The target is adenylate kinase, an enzyme that moves phosphate groups between adenine nucleotides.

Target sequence: MNIILLGPPGSGKGTQAKMIADKYKVTHVSTGDILRENVRSGTPLGVEAKKFMDAGKLVPDALLIDIIKDRLAKDDVKGGWMLDGFPRTMPQAEALDKILPTLGQKIDVVLNIDVPDEELVKRVTGRRMCKCGTTYHVQFNPPKVEGKCDACGADLYQRADDNEETVKQRLSAYHAQTQPLIDYYNKRGIVATVLGVGDIKAIFGEVVKALDKRA

The starting design is a 72-residue minibinder of three helices.

Starting design: EEEEEEEEEEEEESEEILQMFMNLYRRHLKENKGKESKEEIFERLMAMFEQFAGDEDYEDLFERFRDFMERQ

Folding the sequences together gives this model.
């Protein structure tokens, strides 16, 4: 079973990815991981990618898709894979559709972990940080003394971009970029949307129901 | 034991990634001859960081790099 994993930052998709990989015996393929591996090991594609990074530029889609193609051709993904972090744009989705048939592969399901924006805003805007590295949440993990770290007593702070306006702008951009992908894959009837709110195991129960319909 | 060795290697790789991007950001700030605002450099390097280190296993690194750039 070959899975595309979609979800906004903070959705808990990484936790779900680990549980999915364990249950369905699929290889979790992160584009960040394979890019880093190619750069670190100095493969021809990694050398090219490093040139863009050293110049302060994004690695082009053509190079990313070649790196992904090489990864998906390996034996350890023959039992199935779950691709995380790609595609993120329509050109990337179209490029993926061109390479998968050359590998004798197809996308079986697009798992979309959907979290309402207001839930993500609560998760981010309630965070409080200490210079010592300890973190708090004003509702879910409050300090004993408001505004003070329990561990070192220092004043807690909120990150500059954890304010509601900034978070909403970032989520709006995410949805604008991701909605066309969902629409594209929905034309094939392969999108499974799961609400990413609640207990981790309950969310996984809904993920299992969605994936088992497609096994 | 194998699990502990893998965790130590991941922590070292994580710190190396963070240092690489911190050095890239410092370099691009110094080399910027007014062609880009600090915010434009920030956004470009954040996008690169997300591309390079953007899975949830590296979410803490993403936040640490953002904090570093905001303090520069």
């Amino acid at each position: 079973m070959n899975i595309i994993l979609l979800g906004p930052p903070g959705s808990g998709k990484g936790t779900q990815a680990k549980m999915i990989a364990d249950k369905y015996k699929v290889t979790h393929v992160s584009t960040g991981d394979i890019l880093r591996e190619n750069v670190r090991s100095g493969t021809p594609l990694g050398v090219e990618a490093k040139k863009f990074m050293d110049a302060g530029k994004l690695v082009p889609d053509a190079l990313l898709i070649d790196i992904i193609k090489d990864r998906l051709a390996k034996d350890d993904v023959k039992g199935g894979w779950m691709l995380d972090g790609f595609p993120r744009t329509m050109p990337q989705a179209e490029a993926l559709d061109k390479i998968l048939p050359t590998l004798g592969q197809k996308i079986d399901v697009v798992l979309n972990i959907d979290v309402p924006d207001e839930e993500l805003v609560k998760r981010v805007t309630g965070r409080r940080m200490c210079k010592c590295g300890t973190t708090y949440h004003v509702q879910f993990n409050p300090p004993k003394v408001e505004g003070k770290c329990d561990a070192c007593g220092a004043d807690l702070y909120q990150r500059a971009d954890d304010n509601e306006e900034t978070v909403k702008q970032r989520l709006s951009a995410y949805h604008a970029q991701t909605q066309p992908l969902i629409d594209y894959y929905n034309k094939r009837g392969i999108v499974a949307t799961v609400l990413g709110v609640g207990d981790i195991k309950a969310i996984f129960g809904e993920v299992v129901k969605a994936l088992d319909k497609r096994a | 034991e194998e699990e502990e060795e893998e965790e130590e290697e991941e922590e070292e790789e994580s710190e190396e990634i963070l240092q690489m991007f911190m050095n890239l950001y410092r370099r691009h700030l110094k080399e910027n001859k007014g062609k880009e605002s600090k915010e434009e450099i920030f956004e470009r390097l954040m996008a690169m960081f997300e591309q390079f280190a953007g899975d949830e296993d590296y979410e803490d690194l993403f936040e640490r790099f953002r904090d570093f750039m905001e303090r520069q």

Structures and outcomes here are all computed, not measured: each effect came from comparing the interface scores a structure prediction model gave before and after a change. Whether any of these designs really binds is unknown.

In the starting model, the binder's second helix carried much of the greasy contact. Its Met48 lay against the target's Met53, Gly56, Lys57 and Leu58, and its Phe52 sat among the target's Leu35, Arg36, Val39 and Met53. The loop after that helix placed acidic residues near the target's Lys13, Lys18 and Arg36. The third helix faced a charged region of the target that includes Arg127, Arg159 and Asp161. Each step below changed the incumbent, the best design so far, by one or more substitutions.

## Step 1: M48V and E63S

Met48, on the binder's second helix, packed against the target's Met53, Gly56, Lys57 and Leu58. Glu63, on the third helix, formed salt bridges with the target's Arg127 and Arg159.

M48V with E63S on the target: probable improvement. The pair became the incumbent.

Val48 kept all four of Met48's neighbors, while Ser63 kept only packing against Arg159. The binder shifted slightly, and its His28 and Arg44 gained hydrogen bonds to the target's backbone at Asp54 and Ala55. Those gains may have outweighed the lost salt bridges, but the two substitutions cannot be separated.

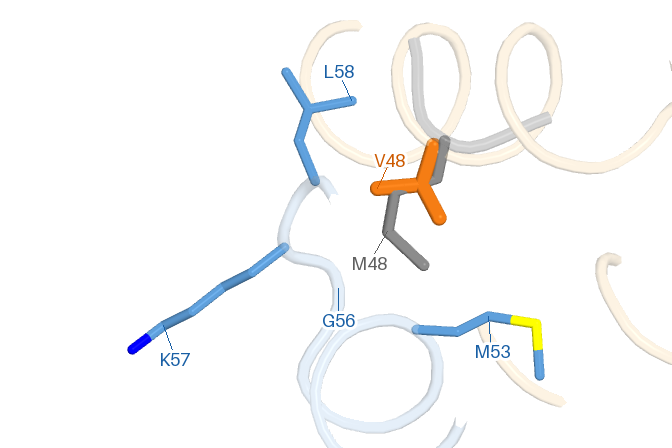
Close-up of M48V, with the old side chain in gray, the new one in orange and the target's Met53, Gly56, Lys57 and Leu58 in blue. Dashes in these pictures mark polar contacts in a single prediction; some don't hold up in repeat predictions, and the text doesn't count them.

## Step 2: R66Y

Arg66, on the binder's third helix, formed a salt bridge with the target's Asp161.

The R66Y change seemed, in the predictions, to do nothing. The incumbent stayed.

Tyr66 lay against the target's Ala160 and Asp161 instead. Contact from the aromatic ring plausibly made up for the lost charge pairing.

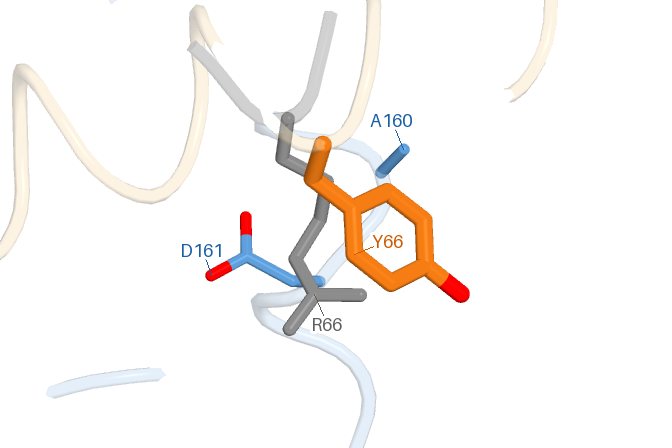
Close-up of R66Y beside the target's Ala160 and Asp161.

## Step 3: L24H, D55H and E70L

The binder's Leu24, on helix 1, packed on the target's Asp54. Asp55, in the loop, sat near the target's Asp84, a pairing of like charges. Glu70, late in helix 3, had no steady contact.

For the triple variant, the interface was predicted to bind worse. The incumbent stayed.

His24 still met Asp54, but His55 and Leu70 made only slight contacts. Elsewhere the binder's Glu56, Asp57 and Tyr58 gained polar contacts, while His28 lost its hydrogen bond to the backbone of Asp54 and Phe62 lost its packing on Asp161. Those losses may have mattered more, though no single substitution can be blamed.

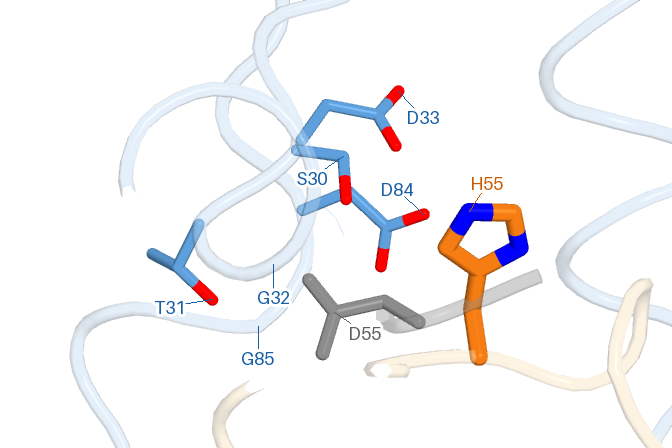
Close-up of D55H, with the target's Ser30, Thr31, Gly32, Asp33, Asp84 and Gly85.

## Step 4: V48L and F52L

Val48 still covered the target's Met53, Gly56, Lys57 and Leu58. One helical turn on, the binder's Phe52 packed among Leu35, Arg36, Val39 and Met53, and its backbone hydrogen-bonded to Arg36.

V48L with F52L on the target: probable impairment. The incumbent stayed.

Leu48 kept only Met53 and Gly56. Leu52 kept Leu35, Met53 and the backbone hydrogen bond. The likely cost was lost greasy contact, including the aromatic ring, but the share due to each substitution is unknown.

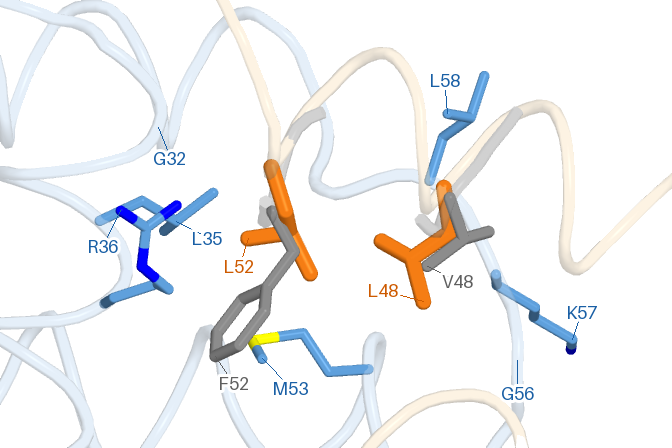
Close-up of V48L and F52L, with the target's Gly32, Leu35, Arg36, Met53, Gly56, Lys57 and Leu58.

## Step 5: E70H

This step returned to Glu70 alone, which had no steady contact with the target.

The E70H change seemed, by prediction, to do nothing. The incumbent stayed.

His70 found no steady contact either. With nothing at this position to gain or lose, a neutral result is what one would expect.

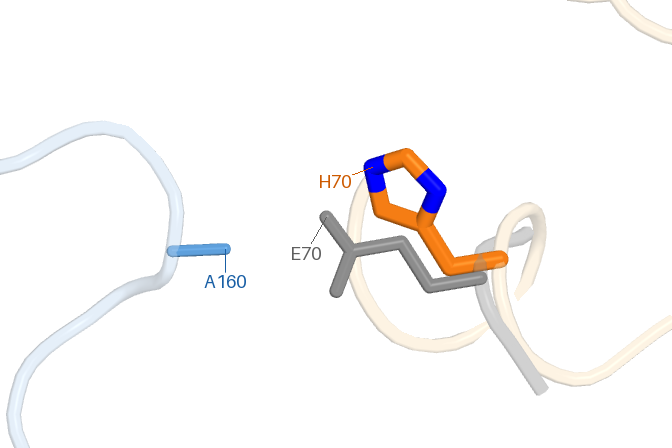
Close-up of E70H near the target's Ala160.

## Step 6: R44K

Arg44, early in the binder's second helix, used its side chain to hydrogen-bond to the target's backbone at Ala55 and Gly56.

For the R44K variant, the interface was predicted to bind worse. The incumbent stayed.

Lys44 packed on Gly56 but made neither hydrogen bond. Since lysine keeps the positive charge, the lost hydrogen bonds are the likelier reason.

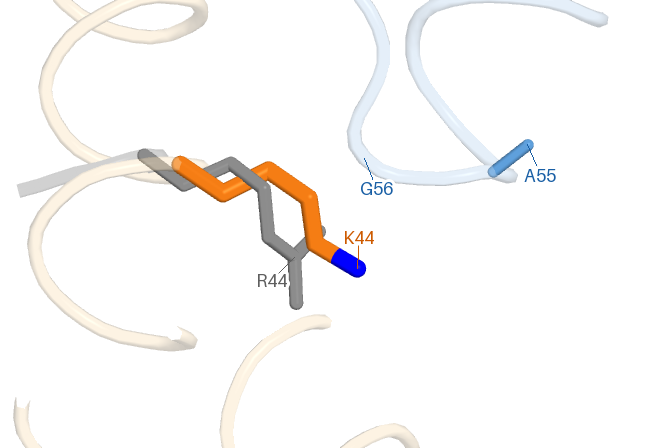
Close-up of R44K at the target's Ala55 and Gly56.

## Step 7: D60N

Asp60, on the binder's third helix, formed a salt bridge with the target's Arg159.

D60N on the target: probable wash, on the predictions. The incumbent stayed.

Asn60 is neutral, so the salt bridge went, and no steady contact replaced it. That charge pair apparently contributed little.

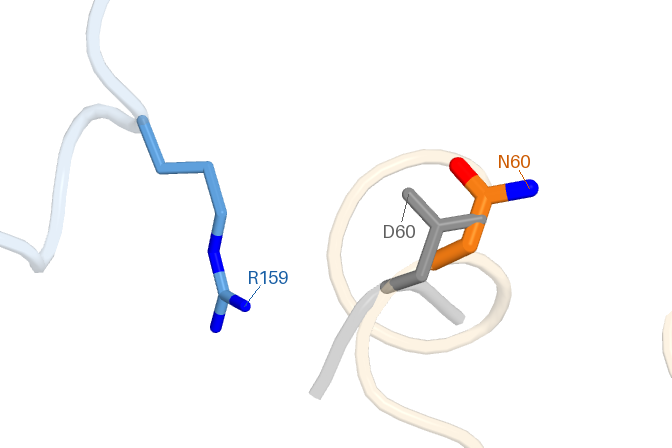
Close-up of D60N near the target's Arg159.

## Step 8: E56N and S63E

The binder's Glu56, in the loop, had no steady contact in this incumbent. Ser63 packed on the target's Arg159.

The paired change seemed, in the model, to do nothing. The incumbent stayed.

Asn56 made slight contact with the target's Asp84, and Glu63 only grazed Arg159 despite its opposite charge. The binder's Asp60 and Phe62 also lost contacts, yet the prediction held level. The contacts don't explain why.

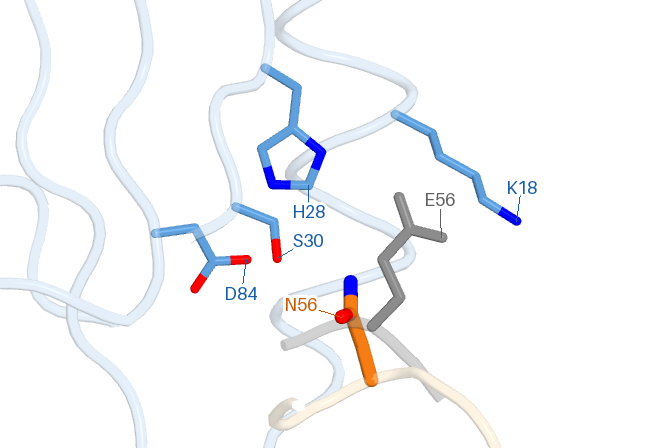
Close-up of E56N, with the target's Lys18, His28, Ser30 and Asp84.

## Step 9: R44E and F52L

Arg44 again held the target's backbone at Ala55 and Gly56, and Phe52 again filled the patch around Leu35, Arg36, Val39 and Met53.

For the R44E and F52L variant, the interface was predicted to bind far worse. The incumbent stayed.

The binder settled in a different pose. Glu44 packed on the target's Leu58 without Arg44's hydrogen bonds, while Leu52 packed on Leu35 and Leu64. Reversing the charge at 44 and losing the ring at 52 may both have contributed, but this step cannot divide the blame.

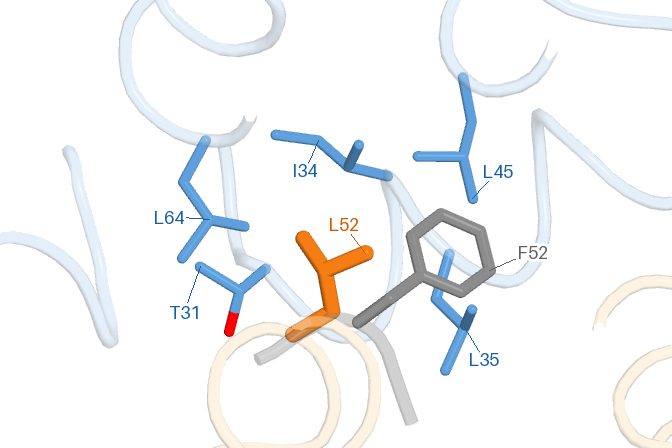
Close-up of F52L, with the old binder laid onto the new pose and the target's Thr31, Ile34, Leu35, Leu45 and Leu64.

## Step 10: E10D, E59L and F62R

The binder's Glu10, on helix 1, had no steady contact. On helix 3, Glu59 hydrogen-bonded to the target's backbone at Gly10 and formed a salt bridge with Arg127, while Phe62 packed on Asp161.

E10D, E59L and F62R on the target: probable improvement. The trio became the incumbent.

Asp10 formed a salt bridge with the target's Lys18, Leu59 packed on Pro9 and Arg170, and Arg62 paired with Asp161 while packing on Thr166. Arginine's charge plausibly suits Asp161 better than a phenylalanine does, but the credit belongs to the three together.

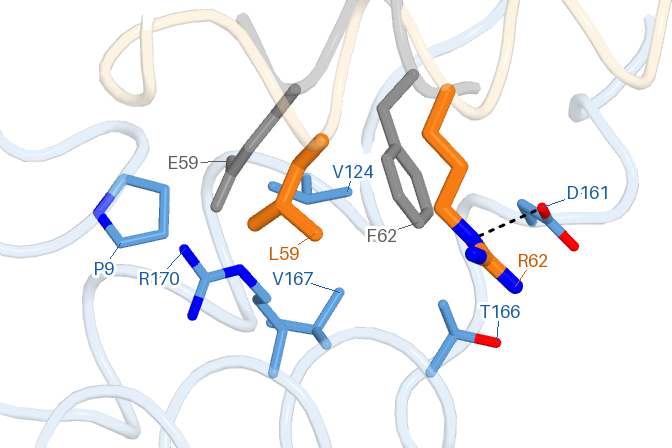
Close-up of E59L and F62R, with the old binder laid onto the new pose and the target's Pro9, Val124, Asp161, Thr166, Val167 and Arg170.

## Step 11: V48A, E56D and L59I

Val48 kept its four neighbors. The binder's Glu56 now hydrogen-bonded to the target's glycine-rich loop at Gly10, Gly12 and Lys13. Leu59 packed on Pro9 and Arg170.

The triple change seemed, by prediction, to hurt badly. The incumbent stayed.

Ala48 kept only Gly56 and Lys57. Asp56 kept packing on Lys13 and hydrogen-bonded to the backbone of Gly14. Ile59 met Pro9 and Val124. Shorter side chains at 48 and 56 probably reached less of the target, though the three effects are mixed.

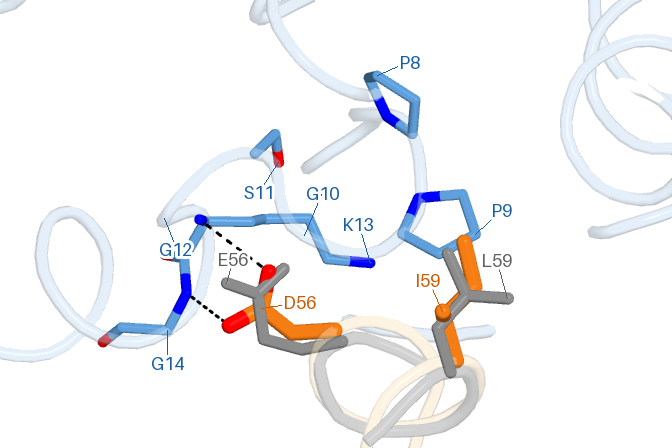
Close-up of E56D and L59I, with the target's Pro8, Pro9, Gly10, Ser11, Gly12, Lys13 and Gly14.

## Step 12: F52T, S63Y and R71Y

Phe52 packed on the target's Leu35, Arg36, Met53 and Val59. Ser63 touched Arg159 and hydrogen-bonded to Asp162. The binder's Arg71, near the end of helix 3, had no steady contact.

For this triple variant, the interface was predicted to bind far worse. The incumbent stayed.

Thr52 kept only Leu35 and Met53, Tyr63 kept only Arg159, and Tyr71 touched nothing steadily. The binder also shifted. Swapping a large aromatic for a small polar residue at 52 is a likely contributor, but not an isolated one.

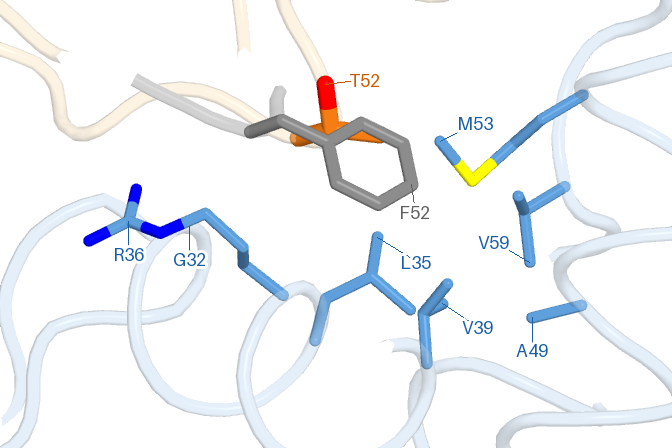
Close-up of F52T, with the target's Gly32, Leu35, Arg36, Val39, Ala49, Met53 and Val59.

## Step 13: L59F

Leu59, on the binder's third helix, packed on the target's Pro9 and Arg170.

L59F on the target: probable improvement. It became the incumbent.

Phe59 kept both neighbors and added Val124 and Val167, while the binder's Asp55 and Tyr58 came to rest on Pro9. A few polar contacts were lost elsewhere. The larger aromatic side chain probably covered more of this greasy pocket.

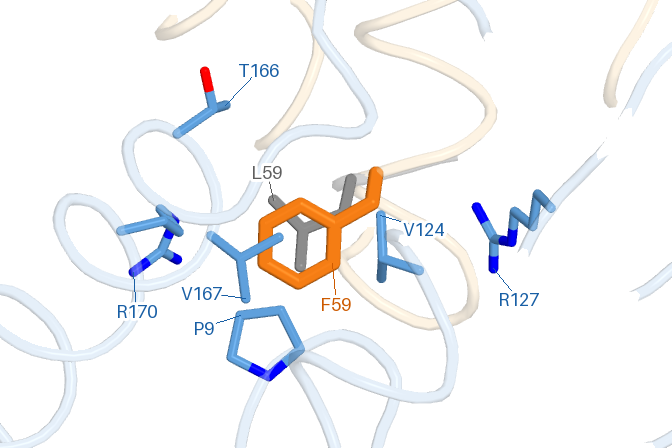
Close-up of L59F, with the target's Pro9, Val124, Arg127, Thr166, Val167 and Arg170.

## Step 14: F59K

Phe59 now packed on the target's Pro9, Val124, Val167 and Arg170.

The F59K change seemed, in the predictions, to hurt badly. The incumbent stayed.

Lys59 only brushed the target's Gly10, and the binder's Asp55 and Tyr58 lost their packing on Pro9. A positively charged side chain is probably a poor substitute for an aromatic one beside valines and an arginine.

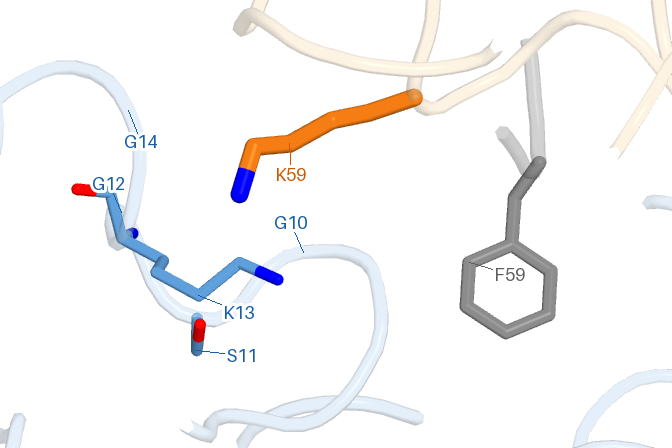
Close-up of F59K, with the old binder laid onto the new pose and the target's Gly10, Ser11, Gly12, Lys13 and Gly14.

## Step 15: E13F, M20E and Y58F

On the binder's helix 1, Glu13 formed a salt bridge with the target's Arg36, and Met20 packed on Met53. On helix 3, Tyr58 packed on Pro9 and Arg170.

For this triple variant, the interface was predicted to bind far worse. The incumbent stayed.

Phe13 still packed on Arg36 but without the salt bridge, Glu20 only grazed Lys50, and Phe58 only grazed Arg170. Putting a charge at 20, where a greasy residue had met Met53, probably hurt, but the three cannot be told apart.

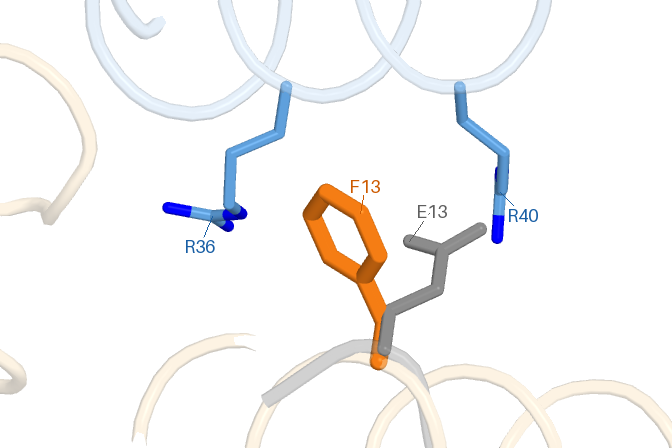
Close-up of E13F, with the old binder laid onto the new pose and the target's Arg36 and Arg40.

## The final design

The incumbent after step 13 was the overall best, predicted to be far better than the start. It carries E10D, M48V, E59F, F62R and E63S.

Final design: EEEEEEEEEDEEESEEILQMFMNLYRRHLKENKGKESKEEIFERLMAVFEQFAGDEDYFDLRSRFRDFMERQ

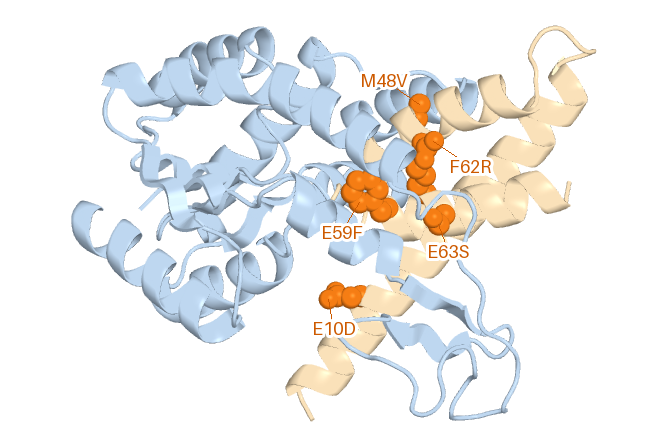
The whole final complex, with the target in pale blue, the binder in pale orange and the side chains that differ from the start as orange spheres.

## What this target wants from a binder

The predictions favor a large aromatic at binder position 59, against the target's Pro9, Val124, Val167 and Arg170. Phenylalanine beat leucine there in a clean comparison, and lysine did badly. They also favor arginine at 44, where lysine alone lost the hydrogen bonds to the target's backbone at Ala55 and Gly56.

Phenylalanine at 52 looks important for the patch around Leu35 and Met53: every variant with leucine or threonine there fell, though always alongside other substitutions. Valine at 48 fits the surface from Met53 to Leu58; leucine and alanine fared worse, again in company. Greasy Met20 and acidic Glu13 look worth keeping, on the weaker evidence of one combined step.

Charge should match its partner. Arg62 facing the target's Asp161 and Asp10 facing Lys18 both arrived in a favorable trio, so their separate worth is unproven. Not every charge pair matters, though: single substitutions at 60 and 66 changed little when tried, and position 70 tolerated histidine.

What to avoid, then, is shrinking or charging the side chains that fill the greasy patches, or giving up arginine's hydrogen bonds at 44 in the hope that charge alone will do.